# Mutating a nanobody against a DUF4224 protein

The target is a DUF4224 domain-containing protein from Comamonadaceae.

Target sequence: MSEYLSNAELHQLTGYARSAEQTAWLKFRSIPHKQDGSRVIVSRVHVQSWLEGKPVLARAGMNVAAIR

Starting nanobody, numbered sequentially rather than by an antibody scheme: QVQLVESGGGLVQAGGSLRLSCAASGLLLLIAIVAWFRRAPGKEREFVAAIRWFNGRTYYADSVKGRFTISRDHAKNTVSLQMNSLRPEDTAVYYCAARNNVRPLSIGSPESYPYWGQGTRVTVSA

Folding the sequences together gives this model.
């Protein structure tokens, strides 16, 4: 299982296909994310923590290159 | 492409048991609610049971509480419905349906579920 959400999974999570709307959705909920071109990168672990009602802390370990 | 595939339907005598399975692919299960609905001949789709994937919280229609159990299998990405003490009125086509967990929509409303399987037939004879 990939460490990060695919584009299709991000669309399922946020309900939006456009990165600007996806980013706004994630930012409002304080879910860590990064932009890589037109793609928004979101960790499964961070989504899990958010679902559980835990504080979701951005970590300096997100590696955009490894997503590819 | 989200796909939901039901299996395990069949013919069983009243008082018997049957286990339905729903295999999910292409769905972000982490945020999913997976539900079973049923449709008896000449009737509307009726909510049976649901499970919230990430924490396993379950919901049941009053008509099946104590007899049916919904469960999830993380290894197989499946949701199952164990149906015990079956009655003739449980006869229906059973559908697996899925939606995301993060929207404030009714769990028991078929209109809130964008993804549906083809259904599996359950017949309970007297």
């Amino acid at each position: 299982m990939s460490e990060y959400l695919s584009n299709a999974e991000l669309h399922q999570l946020t309900g939006y296909a456009r990165s600007a709307e996806q980013t706004a959705w994630l930012k409002f909920r304080s879910i860590p994310h990064k932009q890589d071109g037109s793609r928004v990168i979101v960790s499964r672990v961070h989504v899990q923590s958010w679902l559980e009602g835990k504080p979701v802390l951005a970590r300096a370990g997100m590696n955009v290159a490894a997503i590819r | 492409q989200v796909q939901l595939v039901e299996s395990g339907g069949g013919l069983v005598q009243a008082g018997g048991s049957l286990r339905l399975s729903c295999a999910a692919s292409g769905l972000l299960l982490l945020i999913a609610i997976v539900a079973w609905f049923r449709r008896a001949p000449g009737k509307e789709r009726e909510f049976v049971a649901a499970i919230r994937w990430f924490n396993g919280r379950t919901y049941y229609a009053d008509s099946v509480k104590g007899r049916f159990t919904i469960s999830r299998d993380h290894a197989k990405n499946t949701v199952s419905l164990q149906m015990n003490s079956l009655r003739p009125e449980d006869t229906a086509v059973y559908y697996c349906a899925a939606r995301n967990n993060v929207r404030p929509l009714s769990i028991g409303s078929p209109e809130s579920y964008p993804y549906w399987g083809q259904g599996t037939r359950v017949t309970v004879s007297a």

All structures and effects on binding here are computed, and none has been measured.

## 1. Ile31Thr

Ile31Thr leaves predicted affinity about level. In the binder's CDR1, isoleucine rests against target Leu13 and Leu51, while the smaller threonine keeps only Leu51. Elsewhere, binder Asn100 gains contact with target Gln12 and binder Val102 loses target Trp50, so gains and losses may offset each other. The starting sequence remains the working design.

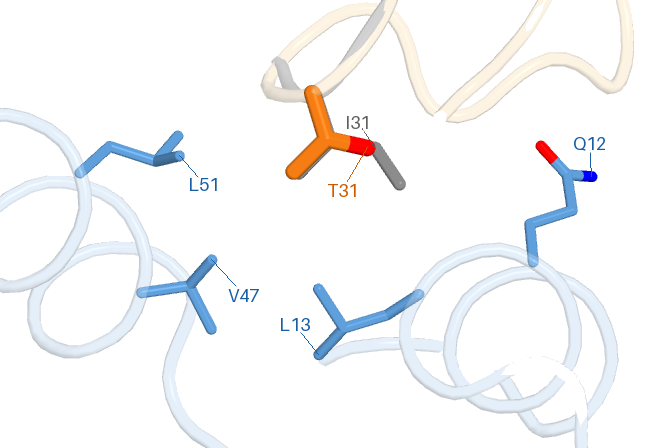
Ile31Thr, with the old side chain in gray, the new one in orange, and target Gln12, Leu13, Val47 and Leu51 in blue. Throughout, dashed lines are the polar contacts of just the one model drawn; the discussion ignores those that don't recur across predictions.

## 2. Leu30His

The Leu30His mutant underperforms badly in silico and is dropped. Leu30, in CDR1, lies against Val47, Gln48 and Leu51 on a target helix. With histidine the model finds no reliable binding arrangement, possibly because a flat, polar ring suits this largely hydrophobic surface poorly.

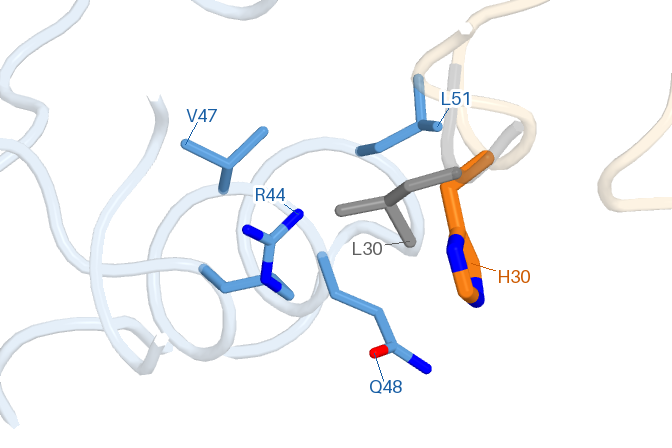
Leu30His beside target Arg44, Val47, Gln48 and Leu51.

## 3. Gly26Gln

Predicted affinity decreases sharply with Gly26Gln, so glycine stays. This CDR1 residue hydrogen-bonds to target Gln12 through its backbone, and the mutant's placement is uncertain. Glycine can adopt backbone angles that strain other residues, and the loop may need that freedom to make the bond.

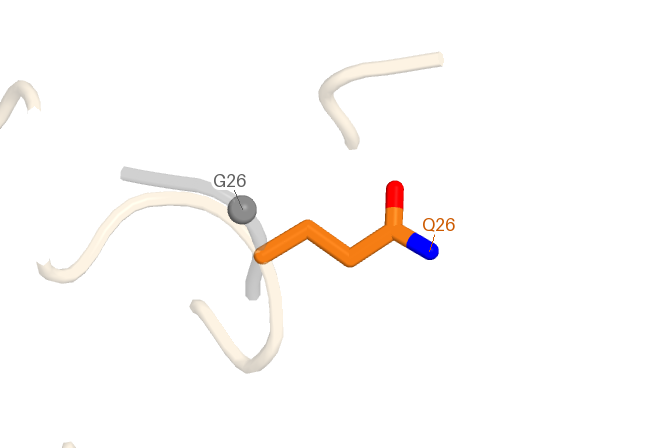
Gly26Gln laid onto the working design's pose, with no target residue near enough to draw.

## 4. Val102Leu

Val102Leu comes out ahead in the prediction. Valine at this CDR3 position contacts only target Trp50, whereas leucine reaches both Trp25 and Trp50 on the target. Its extra carbon probably lets it bury more nonpolar surface against the two rings. This mutant becomes the working design.

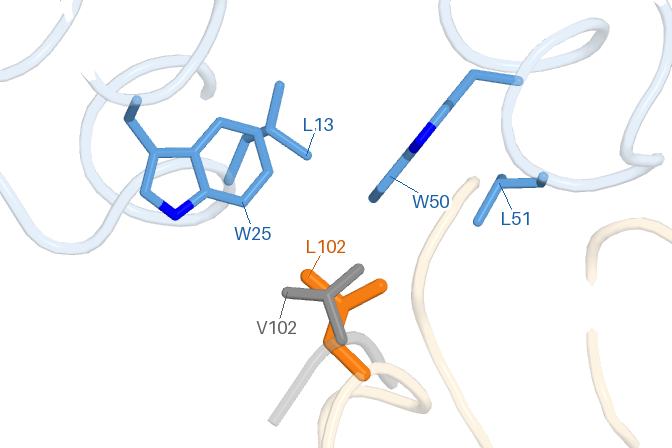
Val102Leu with target Leu13, Trp25, Trp50 and Leu51.

## 5. Phe54Glu and Leu102Phe

Together, Phe54Glu and Leu102Phe come out far behind in the prediction, and neither is kept. Binder Phe54, in CDR2, leans on target Gln48, Leu51 and Glu52, while binder Leu102 meets the two target tryptophans. The mutant has no dependable modelled position. Glutamate might repel target Glu52 and phenylalanine might crowd the tryptophans, but their effects cannot be separated.

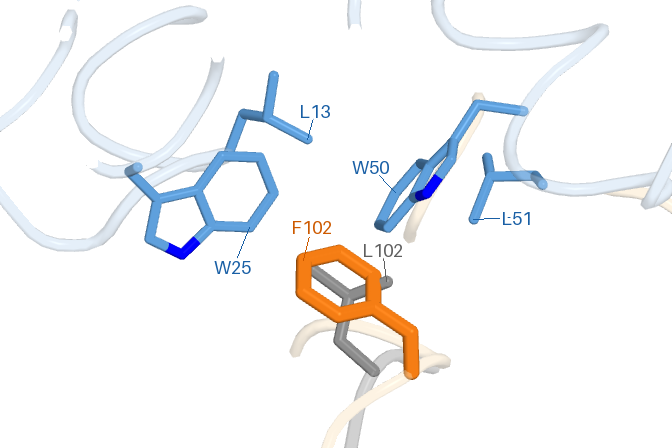
Leu102Phe near target Leu13, Trp25, Trp50 and Leu51.

## 6. Gly26Gln

Made now on the design carrying Leu102, Gly26Gln again underperforms by a wide margin in silico and is discarded. Glycine still supplies the backbone hydrogen bond to target Gln12, and the glutamine version again cannot be placed reliably. The added CDR3 contact apparently does not compensate for disturbing CDR1.

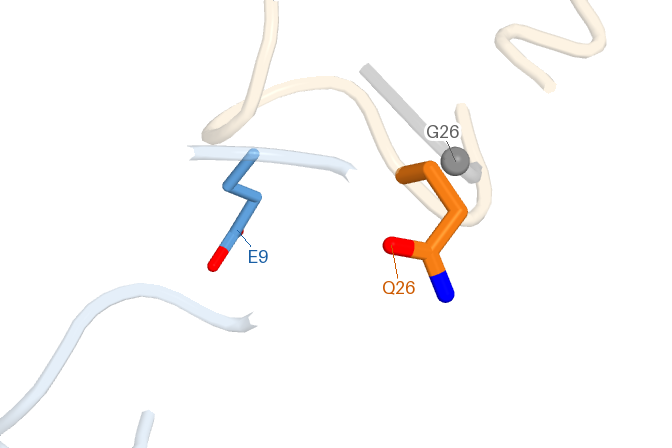
Gly26Gln overlaid on the working design's pose, near target Glu9.

## 7. Leu30Ser and Ile31Ala

Combining Leu30Ser with Ile31Ala greatly decreases predicted affinity, leaving the working design unchanged. Binder Leu30 contacts target Arg44, Val47, Gln48 and Leu51, and binder Ile31 spans target Leu13 and Leu51. With both shortened, the complex is poorly defined. Lost hydrophobic packing is a likely cause, though each mutation's share is unknown.

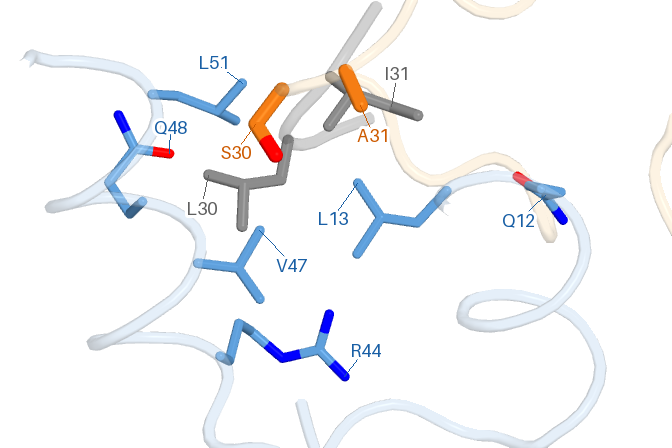
Leu30Ser and Ile31Ala facing target Gln12, Leu13, Arg44, Val47, Gln48 and Leu51.

## 8. Leu28Val

Leu28Val falls far behind in the prediction and is set aside. Leu28, in CDR1, nestles among target Leu5, Glu9, Gln12 and Leu13, and its backbone hydrogen-bonds to that same Gln12. The mutant gives no trustworthy contacts to compare. Valine is also hydrophobic but is shorter and branches nearer the backbone, which suggests that reach and shape matter here.

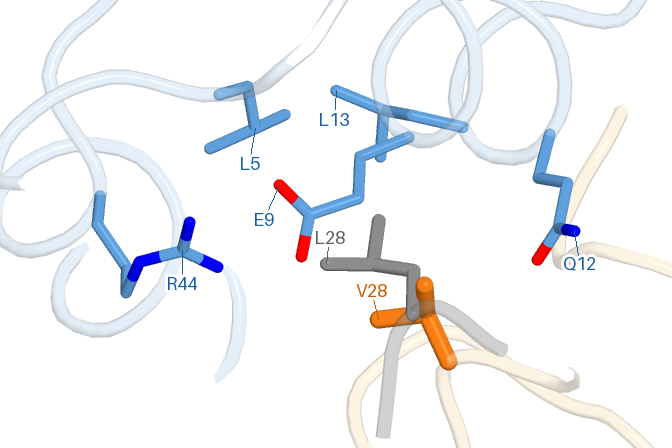
Leu28Val among target Leu5, Glu9, Gln12, Leu13 and Arg44.

## 9. Leu28His

With Leu28His, predicted affinity decreases steeply, and leucine is retained. The model cannot settle on how this mutant sits. Histidine has more reach than valine, but its rigid, polar ring is probably a poor substitute for leucine against target Leu5 and Leu13.

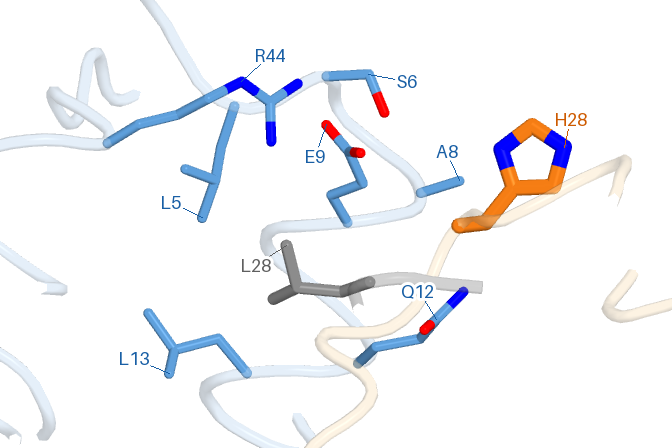
Leu28His laid onto the working design's pose, with target residues including Leu5, Glu9, Gln12 and Leu13.

## 10. Leu102Ser

Leu102Ser underperforms the working design in silico and is not carried forward. Where leucine touches target Trp25 and Trp50, serine makes no lasting contact with the target. This agrees with the comparison between valine and leucine: the rings seem to favor a nonpolar side chain long enough to reach both.

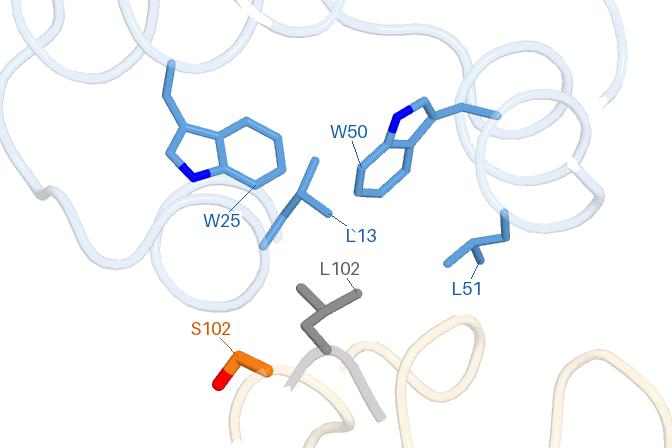
Leu102Ser opposite target Leu13, Trp25, Trp50 and Leu51.

## 11. Leu28Tyr and Phe54Glu

The mutant carrying Leu28Tyr and Phe54Glu comes out far behind in the prediction and is dropped. Its binding geometry is unresolved. Tyrosine may be too bulky for leucine's place beside target Leu5 and Leu13, while glutamate removes the ring that lay on target Leu51 and Glu52. Either mutation, or both, could be responsible.

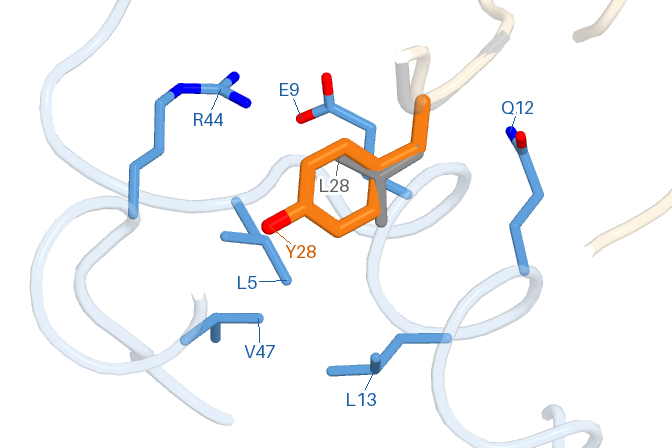
Leu28Tyr with target Leu5, Glu9, Gln12, Leu13, Arg44 and Val47.

## 12. Ile31Trp

Ile31Trp brings a large decrease in predicted affinity, so isoleucine stays. The original side chain fits against target Leu13 and Leu51, but no convincing complex emerges with tryptophan. Since the smaller threonine is tolerated, excess bulk is the likeliest explanation.

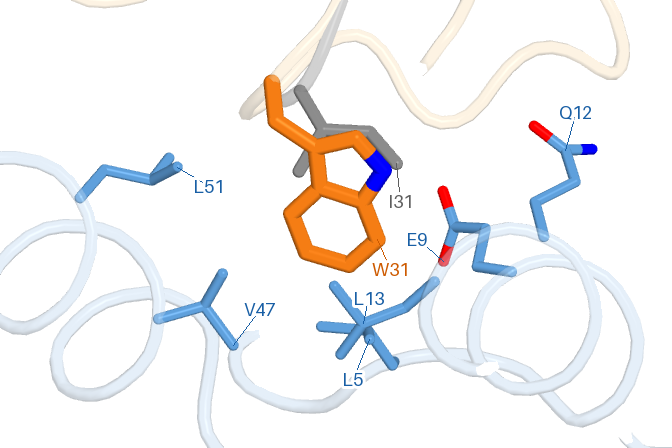
Ile31Trp overlaid on the working design's pose, near target Leu5, Glu9, Gln12, Leu13, Val47 and Leu51.

## 13. Leu28Pro

In silico, Leu28Pro underperforms heavily and is rejected. The mutant's position on the target is uncertain. Proline lacks leucine's reach, restricts the backbone and has no amide hydrogen, so it could disturb both the side-chain packing and the backbone hydrogen bond to target Gln12.

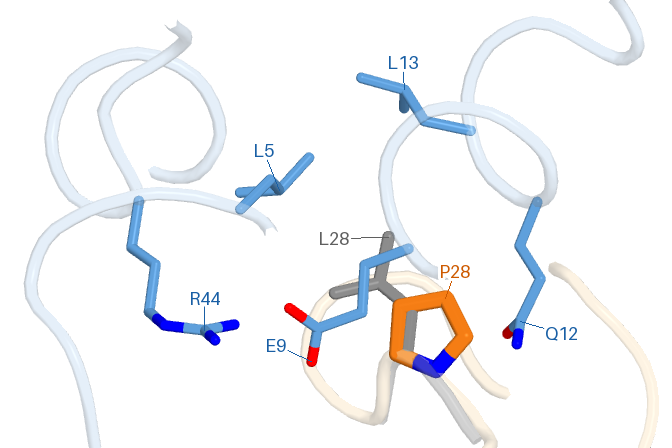
Leu28Pro laid onto the working design's pose, beside target Leu5, Glu9, Gln12, Leu13 and Arg44.

## 14. Leu28Asn

Leu28Asn lands far behind the working design in the prediction and is not kept. Asparagine roughly resembles leucine in outline but ends in a polar amide, and it yields no well-defined complex. The surface around target Leu5 and Leu13 therefore appears to need hydrophobic character as well as shape.

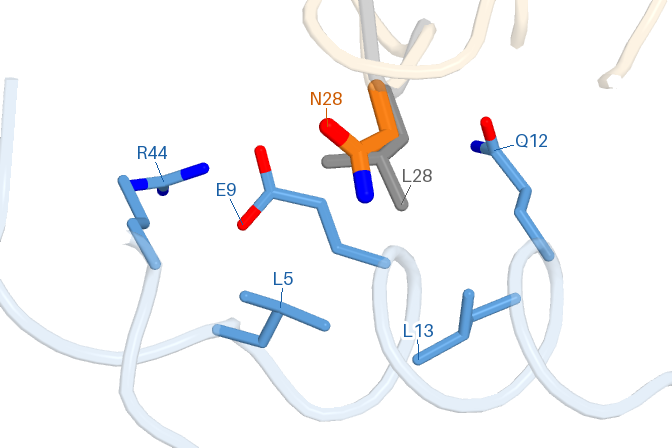
Leu28Asn superposed on the working design's pose, with target Leu5, Glu9, Gln12, Leu13 and Arg44.

## 15. Leu27Asn

Predicted affinity decreases greatly with Leu27Asn, and the working design stands. Leu27, in CDR1, only grazes target Gln12, yet the mutant cannot be placed with confidence. The contacts do not explain so large a loss; this leucine may help hold the loop in shape.

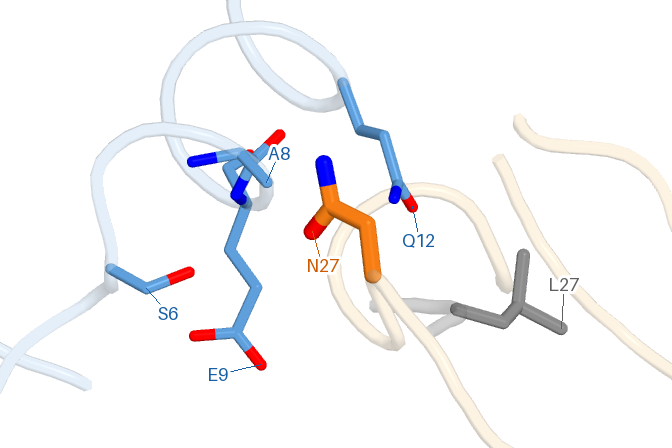
Leu27Asn laid onto the working design's pose, near target Ser6, Ala8, Glu9 and Gln12.

## 16. Phe54Thr

Phe54Thr strongly underperforms in silico and is discarded. Phenylalanine covers target Gln48, Leu51 and Glu52, and its backbone hydrogen-bonds to that Gln48. Threonine leaves the binding arrangement in doubt, plausibly because it is too small and polar to replace the ring's broad surface.

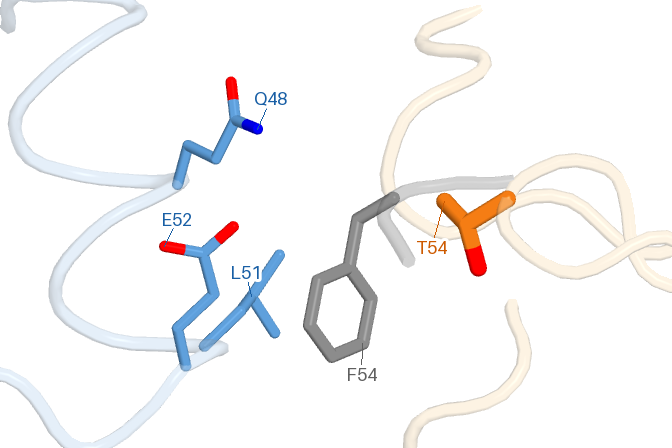
Phe54Thr beside target Gln48, Leu51 and Glu52.

## 17. Phe54Tyr and Leu105Gly

With Phe54Tyr and Leu105Gly together, predicted affinity increases, and both enter the working design. Tyrosine keeps the backbone hydrogen bond to target Gln48, still rests on target Leu51 and Glu52, and adds a hydrogen bond to the backbone of that Leu51. Its packing against target Gln48 lapses, as does binder Leu30's against target Leu51.

At binder position 105, in CDR3, neither leucine nor glycine contacts the target consistently. The new hydrogen bond is a plausible source of the gain, but an indirect effect of glycine on the loop cannot be excluded.

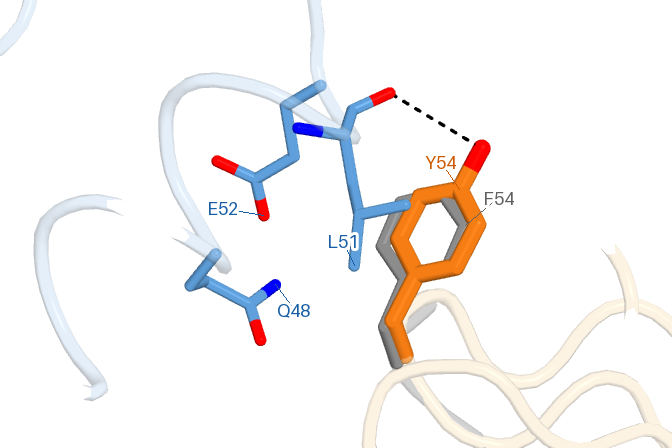
Phe54Tyr with target Gln48, Leu51 and Glu52.

## 18. Asn101Leu

Asn101Leu outperforms the working design in silico and is carried forward. Asparagine at this CDR3 position has no persistent target contact, and leucine just brushes target Leu51. A little extra hydrophobic burial may help, though so light a contact does not fully explain the gain.

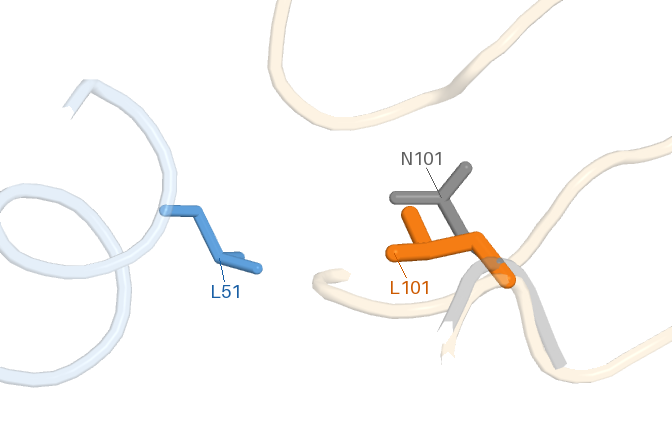
Asn101Leu near target Leu51.

## The resulting design

The best design overall carries Phe54Tyr, Asn101Leu, Val102Leu and Leu105Gly. It comes out far ahead of the starting nanobody in the prediction, and its interface is modelled with confidence.

Final sequence: QVQLVESGGGLVQAGGSLRLSCAASGLLLLIAIVAWFRRAPGKEREFVAAIRWYNGRTYYADSVKGRFTISRDHAKNTVSLQMNSLRPEDTAVYYCAARNLLRPGSIGSPESYPYWGQGTRVTVSA

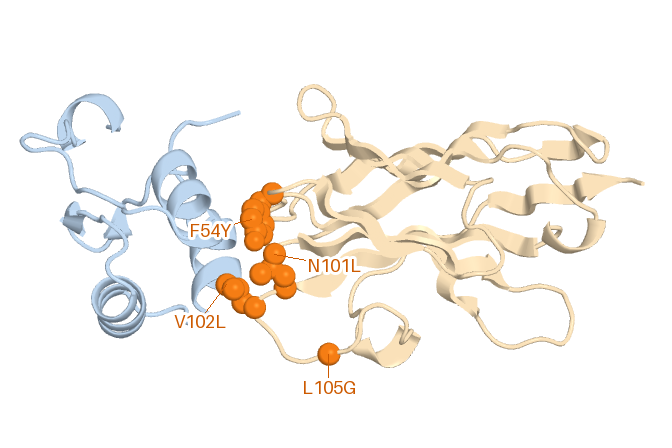
The whole final complex, with the target in pale blue, the binder in pale orange and the side chains that differ from the start as orange spheres.

## What this target wants from a binder

The predictions favor closely fitted hydrophobic side chains, supported by hydrogen bonds involving the backbone. In the binder's CDR1, they favor Leu28 against target Leu5, Glu9, Gln12 and Leu13, and Leu30 against target Arg44, Val47 and Gln48. Binder position 31 suits a modest side chain, either isoleucine or threonine. Binder Gly26 and Leu27 are worth preserving despite little side-chain contact. Target Gln12 is a shared anchor, bonding to the backbones of binder Gly26 and Leu28 and, through its own backbone, to binder Asn100.

In CDR2, the predictions favor an aromatic ring at 54 over target Leu51 and Glu52, with tyrosine's advantage seen only alongside binder Gly105. In CDR3, they favor leucine at 102 to span target Trp25 and Trp50, and leucine over asparagine at 101.

The binder changes they disfavor are glutamine at 26, asparagine at 27, histidine at 30, tryptophan at 31, small polar residues at 54 or 102, and shorter, polar or ring-containing replacements for Leu28.